The surface that this antibody fragment covers is made of a short stretch of helix, the loop that follows it and a neighbouring strand. It offers methionines, an isoleucine and other nonpolar side chains, along with acidic groups, an asparagine and some exposed backbone. The target is an ArdC-like ssDNA-binding domain-containing protein from Bacillaceae.

The target sequence: MATNYQLIEEACMMINFDYDGTNLKTFNEWANAGYIVKKGEKAFLTVDLWKPFVKKLTDKDGNPEIDEKTGKQKEEKRFMLKTSHLFTADQVEKGVLKKRTKKKTTVKKRTYQKKSA

The starting antibody Fv, with its heavy and light variable domains: VH: QVQLQQSGPRLVRPSQTLSLTCAISGDSVSSSLAAWSWIRQSPSRGLEWLGRTLYHGGWRNDYAVSVKSRITVNPDTSRNQFTLQLNSVTPEDTALYYCARMPLSFSRSSKDYREYWGQGTLVTVSS VL: QSALTQPASVSGSPGQSITISCTGTSSDVGDLKFLNWYQQHPDKAPKVLLYEASKRPSGVSSRFSGSKSGNTASLTISGLQAEDQADYHCSSLIKGYNLVFGGGTKLTVL

A model of the two together, with the target as the first chain:
């Protein structure tokens, strides 16, 4: 199973972009790193990447499988490919995403805190 | 359906510039899904990729090391075509020249792979 | 010297299977992830038979299959037919983006 690093690196090889592991990130990854995507920028690269999800297990009859130690339904961590949009460092600026809102920001830009998408 | 139509001179004198044009129908030269390449073929060197142009966050060009100092590949969005210019040609540049659309694939879940090649132009370099 | 080496020629009889190899000769070739196979009949442009070493585009007969191991890729043609007589080329991306072709293999069907 190819890693997300490898998947991005292979796509970058096709376009001869020098990927270093840090210079392409999703919108949310940039936000977590203290940067926001500049207004009007489009994704530089679109690629399918592995994303984690948790599958709750059932028996052959469709009933929850219970972990006897915890009393909770058994879970299995899995990965699935999902389309991801990546942006370069040139497409971002220092900042923190505000809570989702339709309002325009009327104050001067300041350090934004991380927001989940 | 994508089609590539080549045009340009078939005879070029040594030291001159070889210029070929590849007109595109059925796609855009600025599509981010493809690269637009020039390839040549000769008995002595077989198939030889020369270079390409592509649009991905801006125009990008890549050229084979063997011709990098002499080659330019230019897109023309207004005419939906791309060109090859090879400077300072010698008889060793005599070859059958092809243009091609080569898809860019970014994952195993990519769409069906299809290349489109022009009809070929035999260019002779001689006095 | 090409970074990809192919035998100059191979031959087989109708109905047989034959294999054409393509071997990377430098570390820059990598793992042959983006290796293609092409078939070329006289006076025609090359046609893609396989991409990413073993994937078959739609419209290409299942008689053509590919594999790779180490730095060598293989094209196998099963149930050889007269129209398979052609030149076969491999190609691969190498570091710094340079698309390279092997020297080509002439297949003769006897």
């Amino acid at each position: 199973m190819a890693t997300n690093y490898q998947l991005i690196e292979e796509a970058c090889m096709m376009i001869n972009f020098d990927y270093d592991g840090t210079n392409l990130k999703t919108f949310n990854e940039w936000a977590n790193a203290g940067y926001i995507v500049k207004k009007g920028e489009k994704a530089f690269l679109t690629v399918d990447l592995w994303k984690p999800f948790v599958k709750k297990l059932t028996d052959k009859d469709g009933n929850p499988e219970i972990d006897e130690k915890t009393g909770k339904q058994k879970e299995e961590k899995r990965f699935m490919l999902k389309t991801s949009h990546l942006f370069t460092a040139d497409q971002v600026e220092k900042g923190v995403l505000k809570k989702r809102t339709k309002k325009k920001t009327t104050v001067k830009k300041r350090t934004y805190q991380k927001k989940s998408a | 359906q994508v089609q590539l139509q080549q045009s340009g001179p078939r005879l070029v004198r040594p030291s001159q510039t070889l210029s070929l044009t590849c007109a595109i129908s059925g796609d855009s030269v600025s599509s981010s899904l493809a690269a637009w390449s020039w390839i040549r073929q000769s008995p002595s060197r077989g198939l030889e990729w020369l270079g390409r142009t592509l649009y991905h966050g801006g125009w990008r060009n890549d050229y084979a090391v063997s011709v990098k100092s002499r080659i330019t590949v230019n897109p023309d969005t207004s005419r939906n075509q791309f060109t090859l210019q090879l400077n300072s040609v010698t008889p060793e540049d005599t070859a059958l020249y092809y243009c091609a659309r080569m898809p860019l694939s970014f994952s195993r879940s990519s769409k069906d792979y299809r290349e489109y090649w022009g009809q070929g132009t035999l260019v002779t370099v001689s006095s | 010297q090409s970074a990809l080496t192919q035998p100059a020629s191979v031959s087989g009889s109708p109905g047989q299977s034959i294999t054409i190899s393509c071997t990377g000769t430098s570390s820059d070739v990598g793992d042959l992830k983006f290796l293609n196979w092409y078939q070329q009949h006289p006076d025609k442009a090359p046609k893609v038979l396989l991409y990413e070493a073993s994937k078959r585009p739609s419209g290409v007969s299942s008689r053509f299959s590919g594999s790779k191991s180490g730095n060598t890729a293989s094209l196998t043609i099963s149930g050889l037919q007269a129209e398979d007589q052609a030149d076969y080329h491999c190609s691969s991306l190498i570091k710094g983006y340079n698309l390279v072709f092997g020297g080509g293999t002439k297949l003769t069907v006897l």

Residues are numbered sequentially along each chain, not by an antibody scheme. Every effect described here comes from comparing how a structure prediction model rates the interfaces, so structures and outcomes alike are computed, not measured.

What happens in the first round, with heavy His56→Tyr? The histidine, in CDR-H2, rests against target Ile15 and Leu45 and hydrogen-bonds to the backbone of target Phe44. The mutation is predicted to stabilize the complex, and it is kept. Tyrosine covers the same side chains, but its hydrogen bond goes to the backbone of target Thr46. Heavy Leu54 also meets target Ile15, and heavy Ser105 meets target Met14, so the larger ring may help the heavy loops settle onto this nonpolar patch.

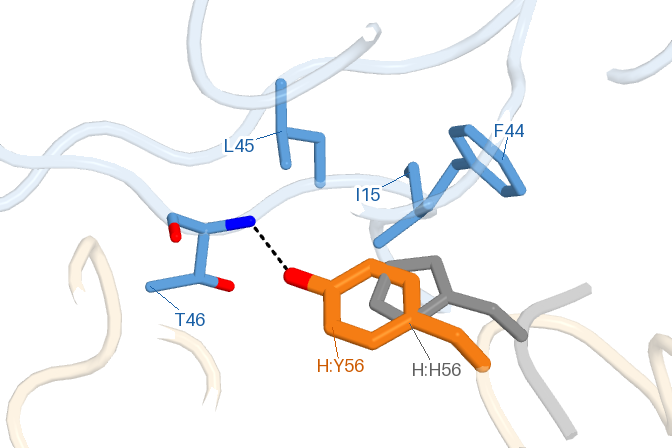
Heavy His56→Tyr, with the old side chain in gray, the new one in orange, and target Ile15, Phe44, Leu45 and Thr46 in blue. Each close-up shows one of several predicted models, with close polar atoms joined by dashes; the discussion ignores those that don't recur across predictions.

Does it matter which positive charge CDR-H3 carries, as in heavy Arg108→Lys? In the best design so far, the arginine lies against target Asp48, forms a salt bridge with it and hydrogen-bonds to target Thr83. Predicted binding is about the same, and arginine stays. Lysine keeps the salt bridge and loses the hydrogen bond, which suggests that the bond adds little.

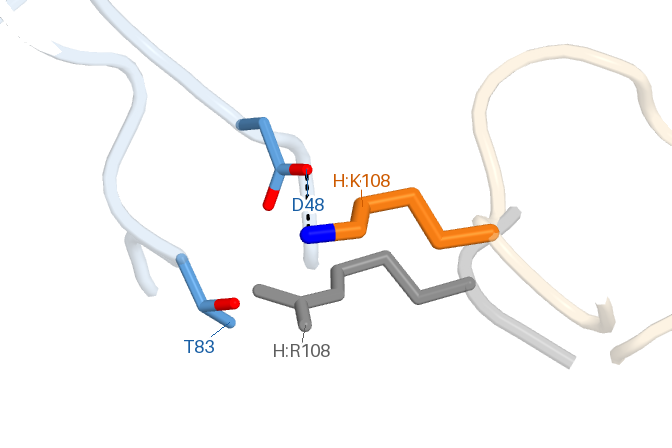
Heavy Arg108→Lys beside target Asp48 and Thr83.

How does the design respond to light Tyr97→Lys? This CDR-L3 ring lies across target Met14 and Asn16, where the helix runs into the loop. Predicted binding is weaker, so the mutation is dropped. Lysine finds no lasting partner, although heavy Leu104 picks up target Ile15. A flexible, charged chain probably cannot replace the broad face of the ring.

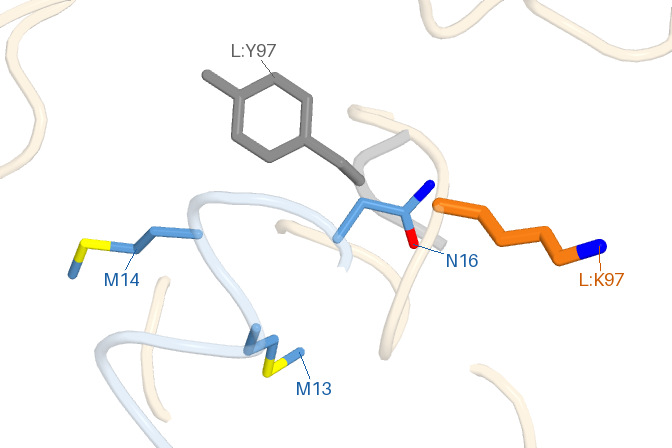
Light Tyr97→Lys with target Met13, Met14 and Asn16.

What would you expect from light Phe34→Val in CDR-L1? The phenylalanine sits on the target helix, touching Glu10, Met13 and Met14. Predicted binding is stronger, and valine is carried forward. It still touches target Glu10 and Met14, while its neighbour, light Lys33, gains a salt bridge to target Glu9. Farther off, heavy Leu104 gains target Ile15, heavy Arg60 loses a hydrogen bond to the backbone of target Asn16, and heavy Tyr56 leaves target Leu45 and moves its backbone bond from target Thr46 to Phe44. The smaller residue may let the whole antibody sit differently, though no single contact clearly explains the gain.

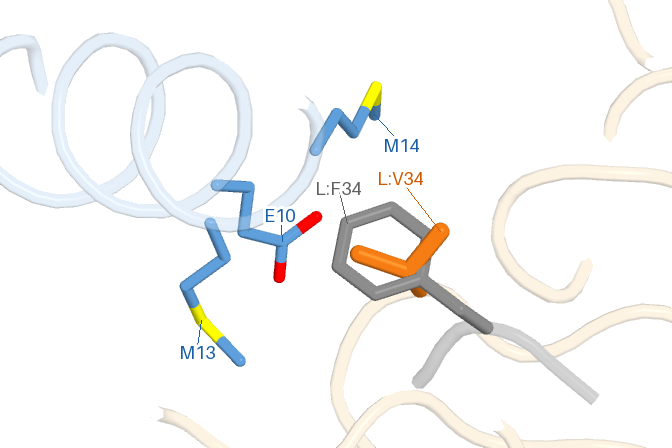
Light Phe34→Val with target Glu10, Met13 and Met14.

And if CDR-H1 takes on a negative charge through heavy Leu33→Asp? The leucine has no consistent contact with the target. The complex is predicted to be about as stable as before, and the mutation is not kept in this round. Aspartate makes no consistent contact either, which probably explains why so different a side chain matters so little.

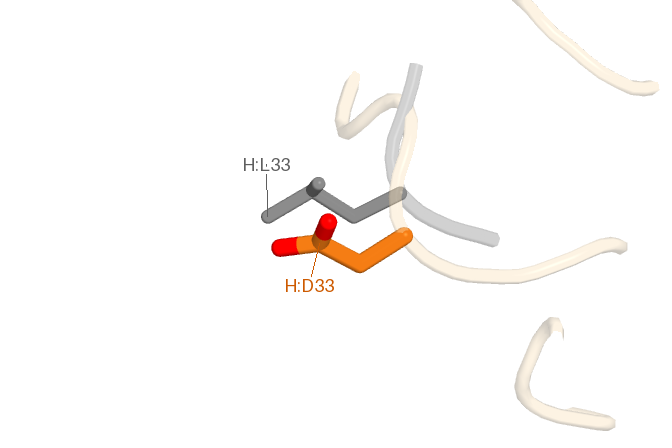
Heavy Leu33→Asp, with no target residue near enough to be drawn.

How does a small nonpolar side chain fare in light Tyr97→Val? The tyrosine still spans target Met14 and Asn16. This mutation is expected to hurt, and it is set aside. Valine reaches only Asn16, and the backbone of light Gly96 loses its hydrogen bond to that same target residue. The ring seems both to cover the methionine and to hold its own loop in position.

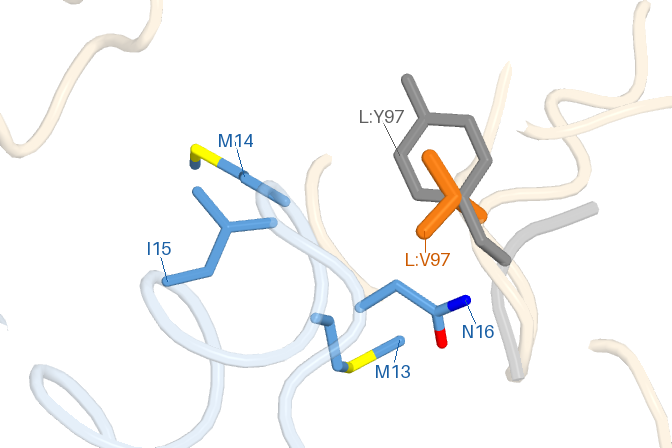
Light Tyr97→Val beside target Met13, Met14, Ile15 and Asn16.

What follows from heavy Phe106→Thr? This CDR-H3 residue touches Ala11, Met14 and Ile15 on the target helix, and Leu45 and Val47 on the target strand. The mutation is predicted to destabilize the complex, so phenylalanine remains. Threonine keeps only target Ala11, and heavy Leu54 comes away from target Ile15. A short, partly polar side chain probably leaves the nonpolar space between helix and strand unfilled.

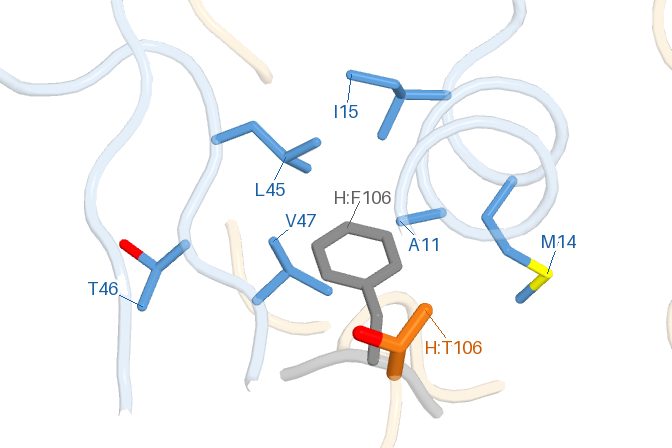
Heavy Phe106→Thr among target Ala11, Met14, Ile15, Leu45, Thr46 and Val47.

What about light Tyr97→Thr, which puts a hydroxyl on a short side chain where the ring meets target Met14 and Asn16? Predicted binding is weaker than for the best design so far, and tyrosine is retained. Threonine touches target Asn16 and hydrogen-bonds to the backbone of target Met13 and Asn16. However, neither it nor heavy Leu104 now covers target Met14, and the bond from light Gly96 to target Asn16 disappears again. New hydrogen bonds must displace water, and here they apparently do not repay what is lost.

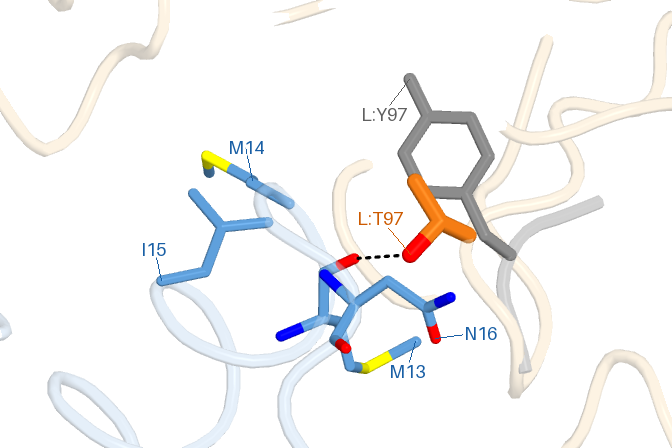
Light Tyr97→Thr with target Met13, Met14, Ile15 and Asn16.

What do you make of a combined round, heavy Ser31→Gly/Leu33→Asp/Gly57→Trp? The first two positions lie in CDR-H1 and the third in CDR-H2, and none of the old residues holds on to the target. Together the mutations are predicted to stabilize the complex, and all three enter the best design so far. Heavy Gly31 and Asp33 remain unengaged, whereas heavy Trp57 lies against target Lys42 and Phe44 and hydrogen-bonds to the backbone of the latter. A wider interface is a plausible reason for the gain, but tryptophan is not tested alone, so the credit belongs to the set.

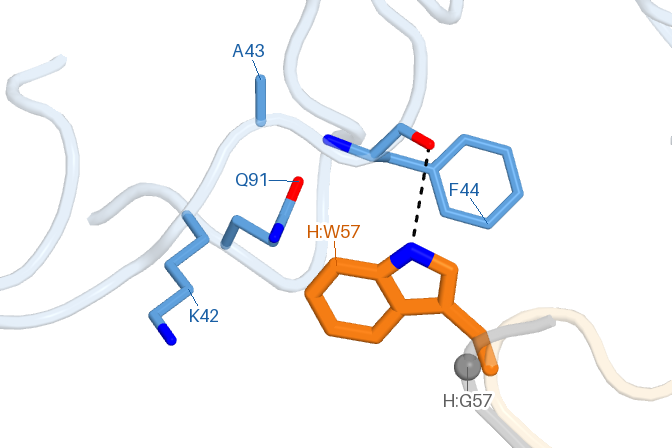
Heavy Gly57→Trp with target Lys42, Ala43, Phe44 and Gln91.

Does removing a charge from CDR-H3, with heavy Asp112→Asn, shift the balance? The aspartate has no regular partner on the target. Predicted binding is essentially unchanged, and aspartate stays. Asparagine finds no partner either, so this charge appears to count for little at the interface.

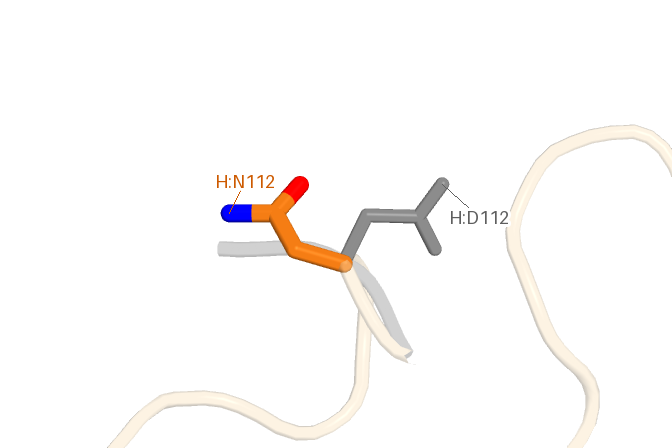
Heavy Asp112→Asn, with no target residue close enough to show.

What does an aromatic ring do in that loop, as in heavy Arg108→Phe? By this stage the arginine no longer keeps a steady hold on the target. The mutation is expected neither to help nor to hurt, and it is left out. Phenylalanine also makes no lasting contact, and a ring presumably gains nothing without a surface to lie on.

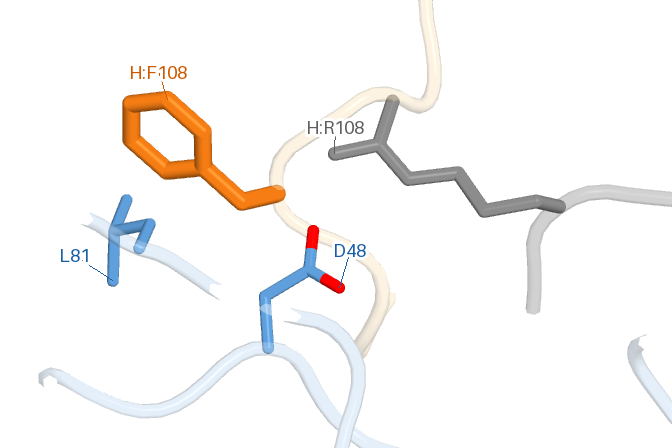
Heavy Arg108→Phe near target Asp48 and Leu81, with the old binder laid onto the new pose.

How does extra bulk play out in light Leu93→Trp? This CDR-L3 leucine nestles against target Met13 and Met14. The prediction is a less stable complex, so leucine is kept. Tryptophan only grazes target Met13, light Tyr97 slips off target Met14, and light Gly96 loses its backbone bond to target Asn16. The large ring probably does not fit here and disturbs the rest of the loop.

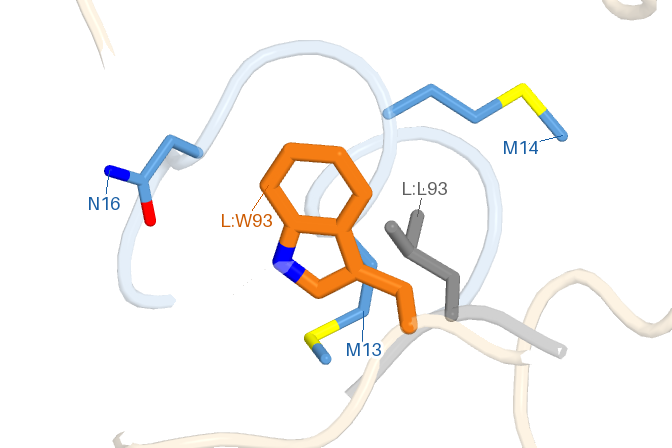
Light Leu93→Trp beside target Met13, Met14 and Asn16.

What does heavy Arg108→Lys do in the present background, where the arginine lacks a stable partner? Once again predicted binding hardly moves, and the best design so far stands. Lysine forms a hydrogen bond to target Thr83, to no evident benefit. With arginine, lysine and phenylalanine faring alike, this position looks peripheral.

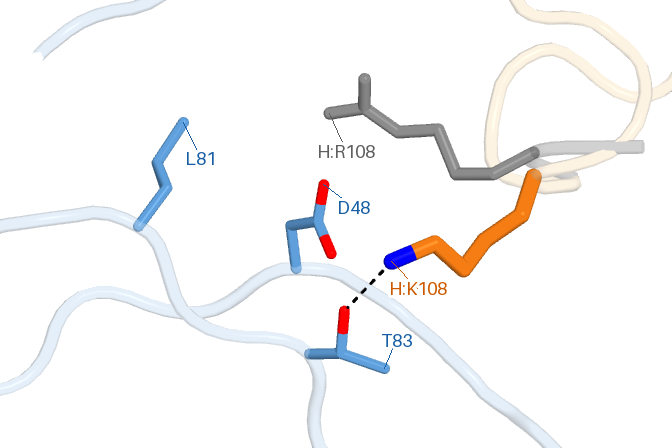
Heavy Arg108→Lys with target Asp48, Leu81 and Thr83.

And what of heavy Tyr56→Ile? The tyrosine now leans on target Ile15 and Phe44 and hydrogen-bonds to the Phe44 backbone. Predicted binding is far weaker, and the mutation is rejected. Isoleucine makes no persistent contact, and heavy Leu54 loses target Ile15. Heavy Arg108 and Ser109 gain backbone hydrogen bonds to target Asp48, and that arginine touches target Leu81, but these do not compensate. Nonpolar character alone seems insufficient, as histidine and tyrosine both offer a flat ring with a polar group that can reach the strand.

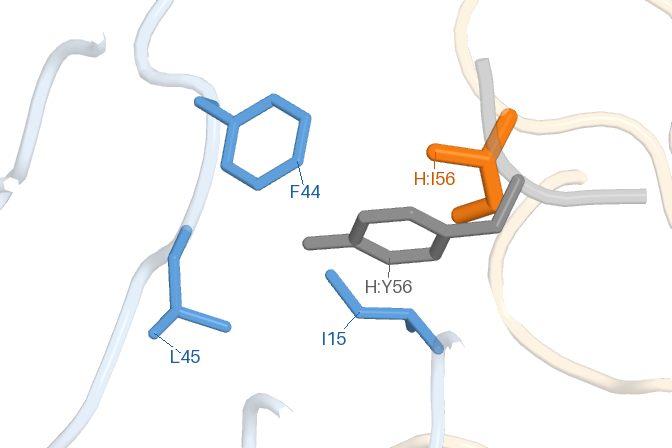
Heavy Tyr56→Ile with target Ile15, Phe44 and Leu45.

The best design overall comes from the ninth round and carries heavy Ser31→Gly/Leu33→Asp/His56→Tyr/Gly57→Trp with light Phe34→Val. Its predicted binding is far stronger than that of the start, and its interface is modelled with confidence.

Its sequence: VH: QVQLQQSGPRLVRPSQTLSLTCAISGDSVSGSDAAWSWIRQSPSRGLEWLGRTLYYWGWRNDYAVSVKSRITVNPDTSRNQFTLQLNSVTPEDTALYYCARMPLSFSRSSKDYREYWGQGTLVTVSS VL: QSALTQPASVSGSPGQSITISCTGTSSDVGDLKVLNWYQQHPDKAPKVLLYEASKRPSGVSSRFSGSKSGNTASLTISGLQAEDQADYHCSSLIKGYNLVFGGGTKLTVL

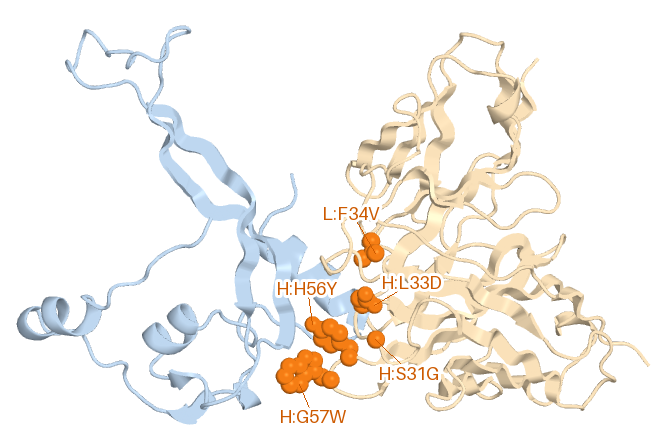
The whole final complex, with the target in pale blue, the binder in pale orange and the side chains that differ from the start as orange spheres.

So what does this target want from a binder? The predictions favor covering target Met14, Ile15 and the adjacent strand with well-placed rings. Heavy position 106 suits a large nonpolar residue, phenylalanine, that bridges helix and strand. Heavy position 56 suits a ring that also bonds to the target backbone, with tyrosine the best of those tried. Light position 97 suits a tyrosine spanning target Met14 and Asn16. Tryptophan at heavy 57, favored together with its two companion mutations, extends the interface to target Lys42.

Against the helix, the predictions prefer moderate aliphatic side chains, valine at light 34 and leucine at light 93, with light Lys33 and Lys95 modelled as pairing with target Glu9 and Asp18. They argue against giving up the rings at heavy 56, heavy 106 or light 97, against bulky aromatics at light 34 or 93, and against changes that pull light Gly96 away from target Asn16. Little is expected from mutating heavy 33, 108 or 112 alone.